# Mutating a nanobody at the surface of an aspartyl protease

The starting design is a 126-residue nanobody (VHH) that rests its CDR2 and CDR3 loops against an aspartyl protease.

Target sequence: MGTFYIEIGLGDEQGSNWRTLDALVDTGASTTSLPASVLQELGVRPLSTERFRFAQGEVRELPVGYTWIRFAGKEVITQVIFNAEGTSPLLGALALEAAYMAVDPVGQRLIPVEGFLM

Starting design: QVQLVESGGGLVQAGDSLRLSCAASGRTSSLHVMAWFRQAPGKEREFVAAIRLRSGSTYYADSVRGRFTISKDNAKNTVNLRMNSLKSEDTAIYYCAATNLIWIDDYGRPEDYNYWGQGTQVTVSS

The predicted pose of the binder on its target:
């Protein structure tokens, strides 16, 4: 399964001001991750610190907040990680699930899916 | 350092098509957006089109939407502007621009673009 870039909108907490950027879609990551400066410029507040396991096995605590993300014709509020400068924006699985979207790995695109009520 | 070189300008008649190209060289891996601006004599420089280099998402000024197409080739160092249904008001010097800013809120703001080409003249006679 390949990863691919899409254009996303990143909004402030009120959904009033938006920025656009390219983000890597990676279903191996749960939480959407952005350089802290991008979030700070929009005024997104870190509301808690959460533990994240990195690919090498290291666990770090990173600030997290919640804000609007726009992609594939959808707008959702989702958790965002305030990550180190220089990191590439990453659209994680939680944002995709909130938007009822999945990855089509053959077409390298997002496709709508149905939610489940159990 | 990034250098941008435009090509493909010329004299055409109204209704014709023309294709502009912008070749980027140097440290191009840091670029995130490339765009075309244009300036007619006595007028302000205006935004024409932009493309995000990784996602391929495109943006157009209202005056060219539906007539112009911005694209990138698989080399990622060249951006093209295909201009269809040209009108006399499209006459201008066309400039290629690029930025290393990771995000933009207004693609039509020249101040956000770090690199500029020399321009290529497009003249549309009626």

All structures and binding outcomes here are computed predictions, and none comes from an experiment. Residues are numbered sequentially along each chain, not by an antibody scheme.

In CDR2, the binder's Arg52, Arg54, Ser55, Ser57 and Tyr59 cover target strands bearing the acidic Glu7 and Asp22. In CDR3, the binder's Ile104 and Tyr107 hydrogen-bond to target Thr20, Ile102 touches target Pro89, and Trp103 reaches a target helix. Each design is made from, and compared with, the best so far, called the template.

## Design 1

Q: What do S55W in CDR2 and W103E in CDR3 do together?

A: Computed binding goes down. In the template, binder Ser55 hydrogen-bonds to target Asp22, while binder Trp103 lies against target Arg19, Val38 and Glu41. The mutant cannot be placed reliably. Tryptophan may crowd the serine's site, or glutamate may repel Glu41.

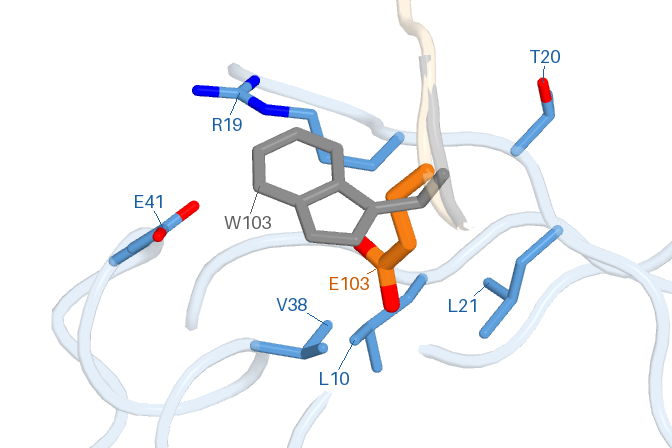
W103E near target Arg19, Val38 and Glu41, overlaid on the template's pose, with the old side chain gray, the new one orange and target residues blue. The close-ups each come from a single predicted structure, whose polar contacts are dashed; the text follows the consensus of the predictions, so the two can differ.

## Design 2

Q: How does the CDR2 pair S55D and Y59V fare?

A: It ranks lower than the template, and its pose is uncertain. Binder Ser55 contacts target Glu7 and Asp22, so an aspartate there probably meets repulsion. Valine also lacks the hydroxyl that binder Tyr59 offers to Glu7. Either mutation could be responsible.

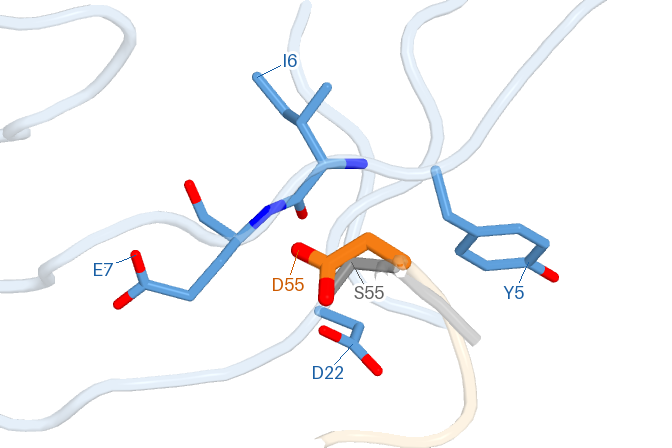
S55D overlaid on the template's pose, beside target Tyr5, Ile6, Glu7 and Asp22.

## Design 3

Q: What follows from S57D with Y59L, both in CDR2?

A: The pair is expected to reduce affinity. Binder Ser57 rests against target Glu7, and binder Tyr59 hydrogen-bonds to it. No dependable pose emerges, but Glu7 plausibly suffers from gaining an acidic neighbour, losing a hydrogen-bond donor, or both.

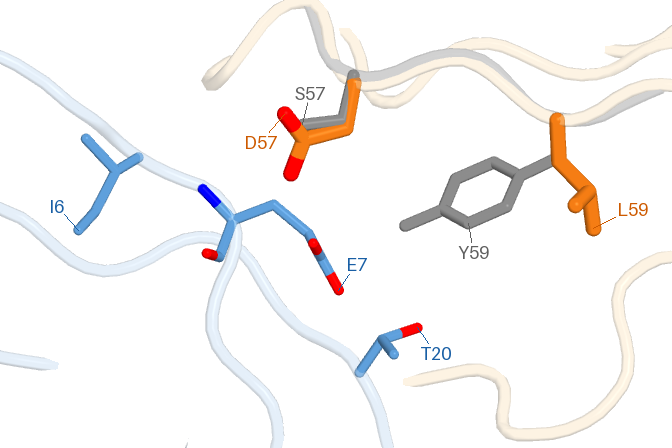
S57D and Y59L overlaid on the template's pose, with target Ile6, Glu7 and Thr20.

## Design 4

Q: What happens with R52G alone, in CDR2?

A: The design scores below the template. Binder Arg52 forms a salt bridge with target Asp22 and lies along target Glu7 and Leu21. Glycine has neither the charge nor the reach for this, a likely explanation even though the mutant's contacts are unresolved.

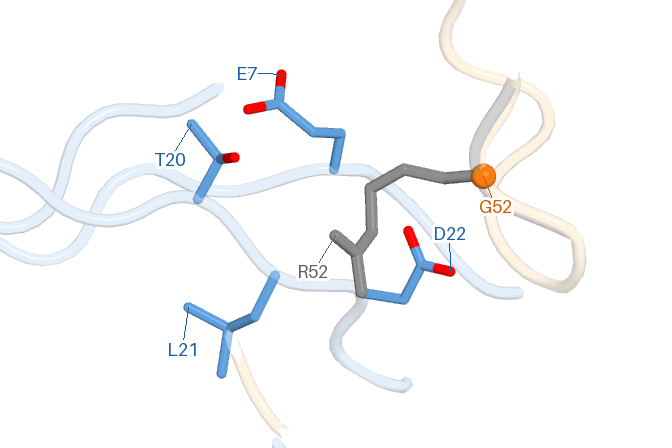
R52G overlaid on the template's pose, facing target Glu7, Leu21 and Asp22.

## Design 5

Q: How does S55R in CDR2 compare?

A: It is predicted to diminish binding. A positive charge might seem suited to target Glu7 and Asp22, but binder Ser55 sits close against target Tyr5, Ile6 and Glu7. Arginine is probably too long for that space, although there is no trustworthy pose to confirm it.

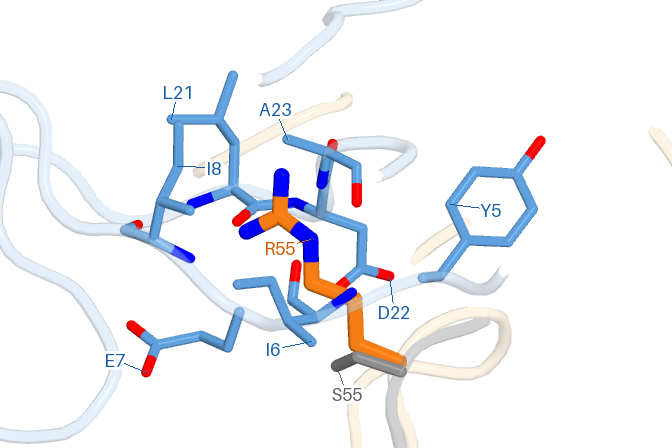
S55R overlaid on the template's pose, among target Tyr5, Ile6, Glu7 and Asp22.

## Design 6

Q: What is the effect of R52Y in CDR2?

A: Computed binding drops, and the nanobody's placement becomes doubtful. Tyrosine retains bulk but cannot reproduce the salt bridge from binder Arg52 to target Asp22. Taken with the glycine result, this suggests that the position needs charge as well as size.

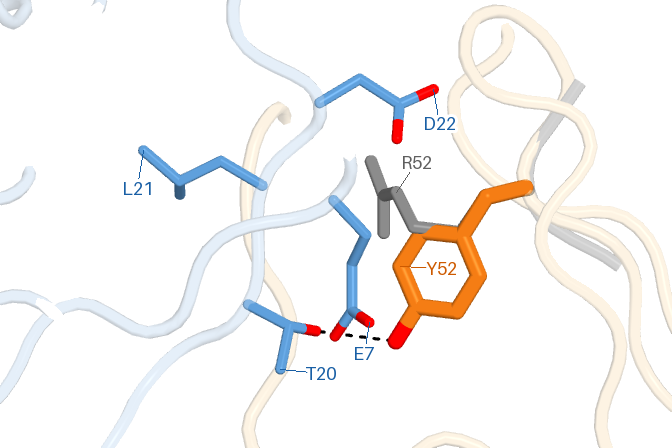
R52Y with target Glu7, Thr20, Leu21 and Asp22.

## Design 7

Q: Where does I104Y in CDR3 rank?

A: It ranks below the template. Binder Ile104 holds target Thr20 through its backbone, which tyrosine could in principle do too, so these contacts do not explain the result. The mutant's pose is unreliable; perhaps the large ring alters the loop's shape.

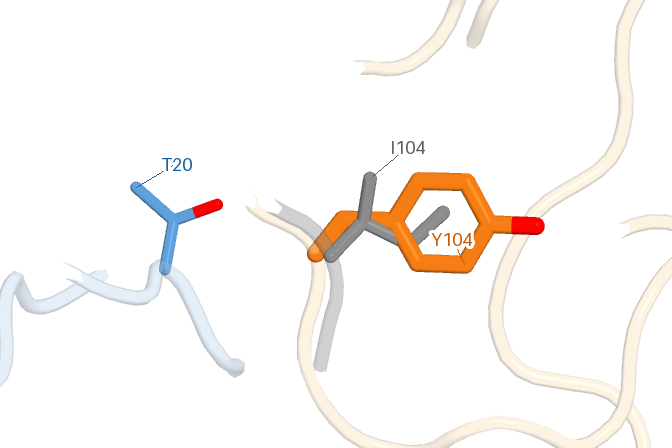
I104Y beside target Thr20.

## Design 8

Q: What does Y107E in CDR3 change?

A: Computed binding stays about level, and the template is kept. Binder Glu107 hydrogen-bonds to target Thr20 as tyrosine does, but brings a like charge near target Glu7. Binder Arg52 trades its salt bridge with target Asp22 for packing and hydrogen bonds with Thr20. Binder Ser55 loses contact with Glu7, and binder Ile104 loses part of its backbone bonding to Thr20. Gains and losses appear to cancel.

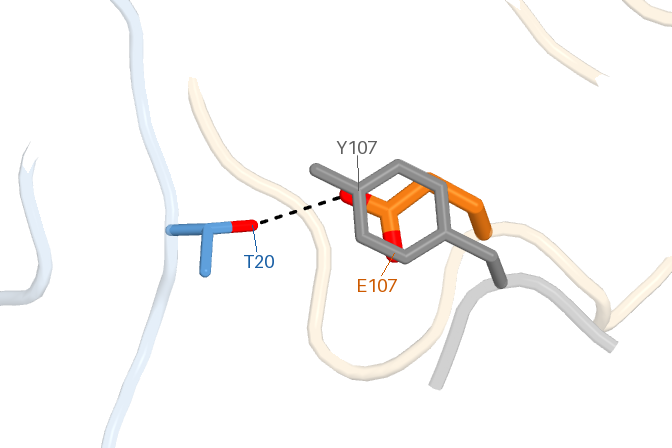
Y107E next to target Thr20.

## Design 9

Q: How do S55I in CDR2 and I104R in CDR3 perform?

A: Together they are expected to reduce affinity, and they yield no clear pose. Isoleucine removes the hydroxyl that binder Ser55 presents to target Asp22. Arginine adds a long, charged side chain where the binder's backbone meets target Thr20. Their effects cannot be separated.

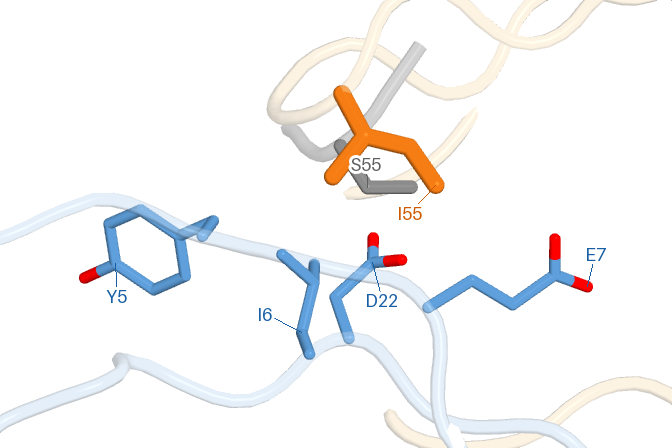
S55I with target Tyr5, Ile6, Glu7 and Asp22.

## Design 10

Q: What comes of combining R52L and S55T in CDR2?

A: This design scores below the template, with its contacts undetermined. Leucine cannot replace the salt bridge between binder Arg52 and target Asp22. Threonine keeps a hydroxyl but adds a methyl group near the target strands. Losing arginine could suffice, so tolerance for threonine remains unknown.

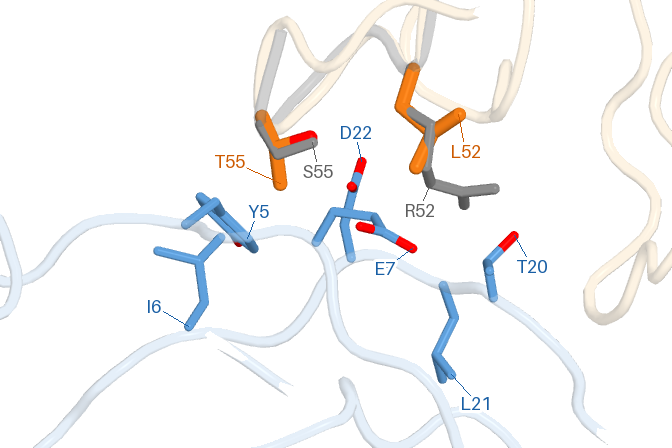
R52L and S55T overlaid on the template's pose, near target Tyr5, Glu7, Leu21 and Asp22.

## Design 11

Q: What about R52N in CDR2 with D105N in CDR3?

A: The combination is predicted to diminish binding, and its position on the target is unsettled. Asparagine is short and neutral, so it cannot bridge to target Asp22 as binder Arg52 does. Binder Asp105 only grazes target Trp18 and Arg19, and the effect of replacing it is not isolated.

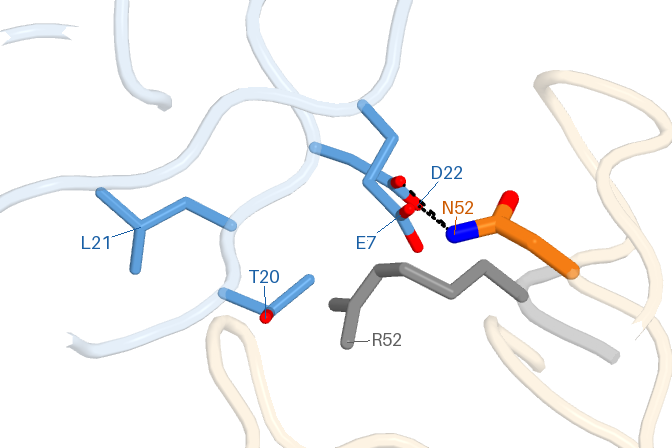
R52N facing target Glu7, Thr20, Leu21 and Asp22.

## Design 12

Q: How does D105Q in CDR3 fare alone?

A: Computed binding goes up sharply, and this design becomes the template. Where aspartate hardly reaches the target, binder Gln105 settles against target Arg19. Binder Ile102 also gains packing with target Leu21, and binder Tyr107 with target Thr20. An acid might seem the natural partner for Arg19, but the longer, neutral glutamine may fit better while removing negative charge near a largely acidic site.

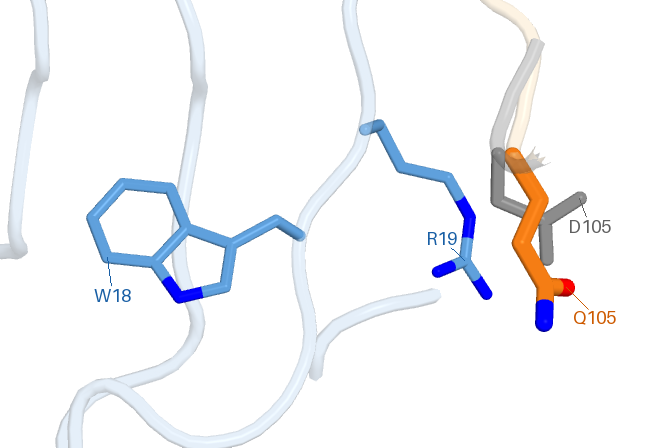
D105Q beside target Trp18 and Arg19.

## Design 13

Q: With Gln105 in the binder, what does W103Y in CDR3 do?

A: The design ranks lower and is not kept. In this template, binder Trp103 contacts target Arg19, Ser37 and Val38 and hydrogen-bonds to target Glu41. Tyrosine keeps that bond and most of the packing, exchanging Ser37 for Glu41. The cost may lie elsewhere, since binder Tyr107 loses both a hydrogen bond to target Glu7 and its packing against target Thr20.

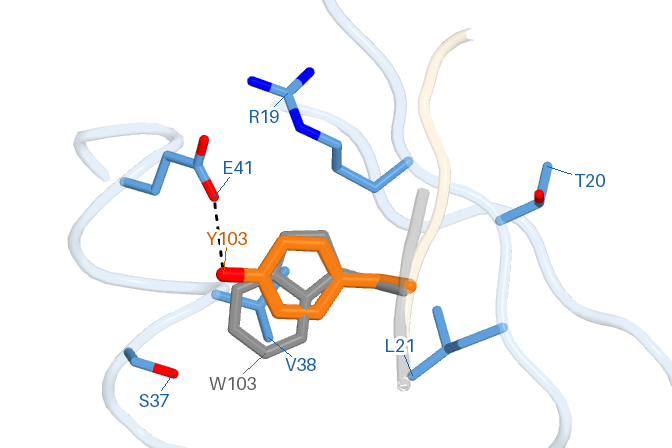
W103Y among target Arg19, Ser37, Val38 and Glu41.

## Design 14

Q: What is the result of I104N in CDR3?

A: It is expected to enhance affinity, and it joins D105Q in the template. Binder Asn104 keeps the backbone-to-backbone hydrogen bond with target Thr20 and restores a further backbone bond to that residue, seen in the starting design. Binder Tyr107 loses its packing on Thr20. Since the gain involves the backbone, the small polar side chain may act indirectly, letting the loop lie better along the strand.

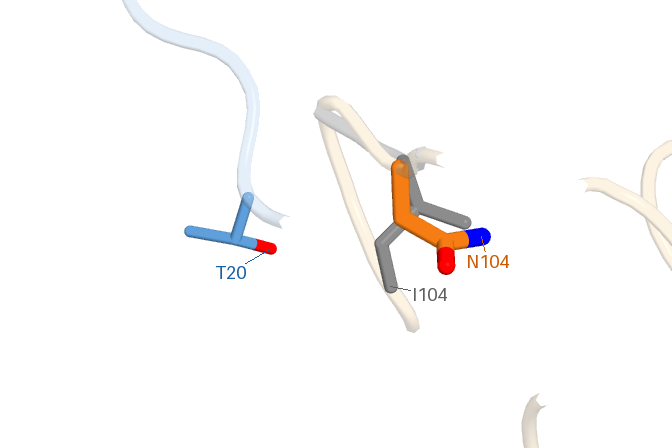
I104N next to target Thr20.

## Design 15

Q: How do S55K in CDR2 and Q105E in CDR3 compare with the template?

A: They score far below it, leaving no credible pose. Lysine probably crowds the site where binder Ser55 bonds to target Asp22. Glutamate resembles binder Gln105 in shape, but restores negative charge where the amide rests on target Arg19. Either or both could drive the large loss.

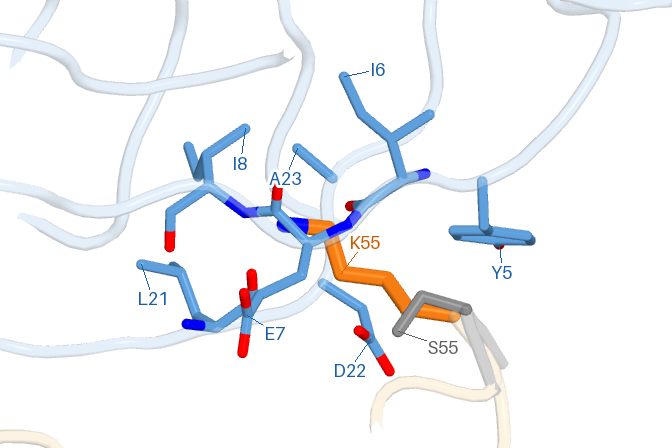
S55K overlaid on the template's pose, among target Tyr5, Ile6, Glu7 and Asp22.

## Design 16

Q: What do I102Y and W103Y do together in CDR3?

A: They are predicted to boost binding, and both are carried forward. Binder Ile102 touches target Leu21 and Pro89. Its replacement keeps Leu21, leaves Pro89 for target Pro35 and Val38, and hydrogen-bonds to target Ser37 and the Val38 backbone. Binder Tyr103 retains tryptophan's contacts with target Arg19 and Val38, adding packing and a hydrogen bond to target Glu41. W103Y alone ranks lower on an earlier template, which points toward Tyr102 or cooperation within the loop, but no design isolates I102Y.

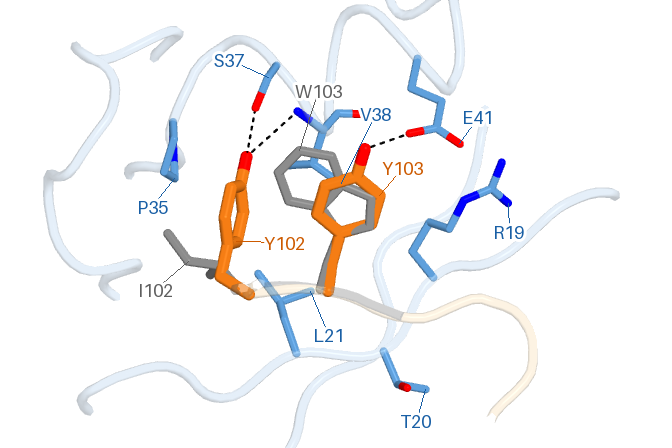
I102Y and W103Y with target Arg19, Leu21, Pro35, Ser37, Val38 and Glu41.

## The resulting nanobody

Design 16 is the best overall. It carries I102Y, W103Y, I104N and D105Q, ranks far above the starting design, and has a confidently predicted interface.

Final sequence: QVQLVESGGGLVQAGDSLRLSCAASGRTSSLHVMAWFRQAPGKEREFVAAIRLRSGSTYYADSVRGRFTISKDNAKNTVNLRMNSLKSEDTAIYYCAATNLYYNQDYGRPEDYNYWGQGTQVTVSS

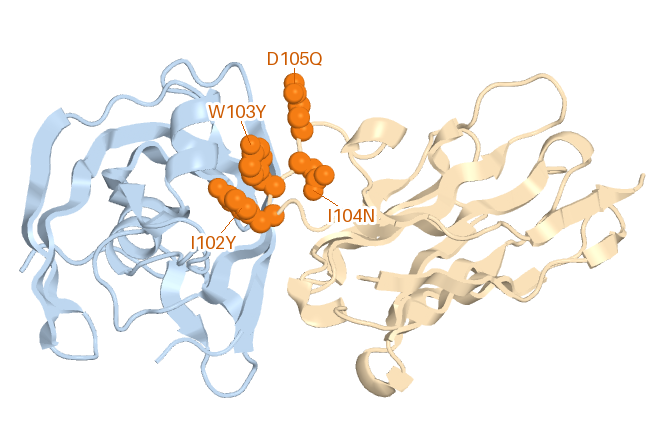
The whole final complex, with the target pale blue, the binder pale orange and the side chains that differ from the start as orange spheres.

## What this target wants

Against the target's acidic strands, the predictions favor the original CDR2. That means positive Arg52 paired with target Asp22, small, hydroxyl-bearing Ser55 bonded to the same residue, and Arg54 contributing backbone bonding and packing. The binder's Ser57 and Tyr59 supply neutral, polar partners for target Glu7, although they are mutated only in pairs.

In CDR3, the predictions favor tyrosines together at binder positions 102 and 103, whose rings and hydroxyls suit the target helix bearing Ser37, Val38 and Glu41. They also favor a compact asparagine at 104, with its backbone bonded to target Thr20, and a neutral glutamine at 105 that reaches target Arg19. Binder position 107 accepts tyrosine or glutamate, both of which hydrogen-bond to Thr20.

On the binder, the predictions argue against replacing Arg52, putting a large side chain at 55, placing tyrosine at 104, or making W103Y alone. Less certainly, because the evidence comes from paired mutations, they also disfavor acidic side chains at 55, 57, 103 and 105.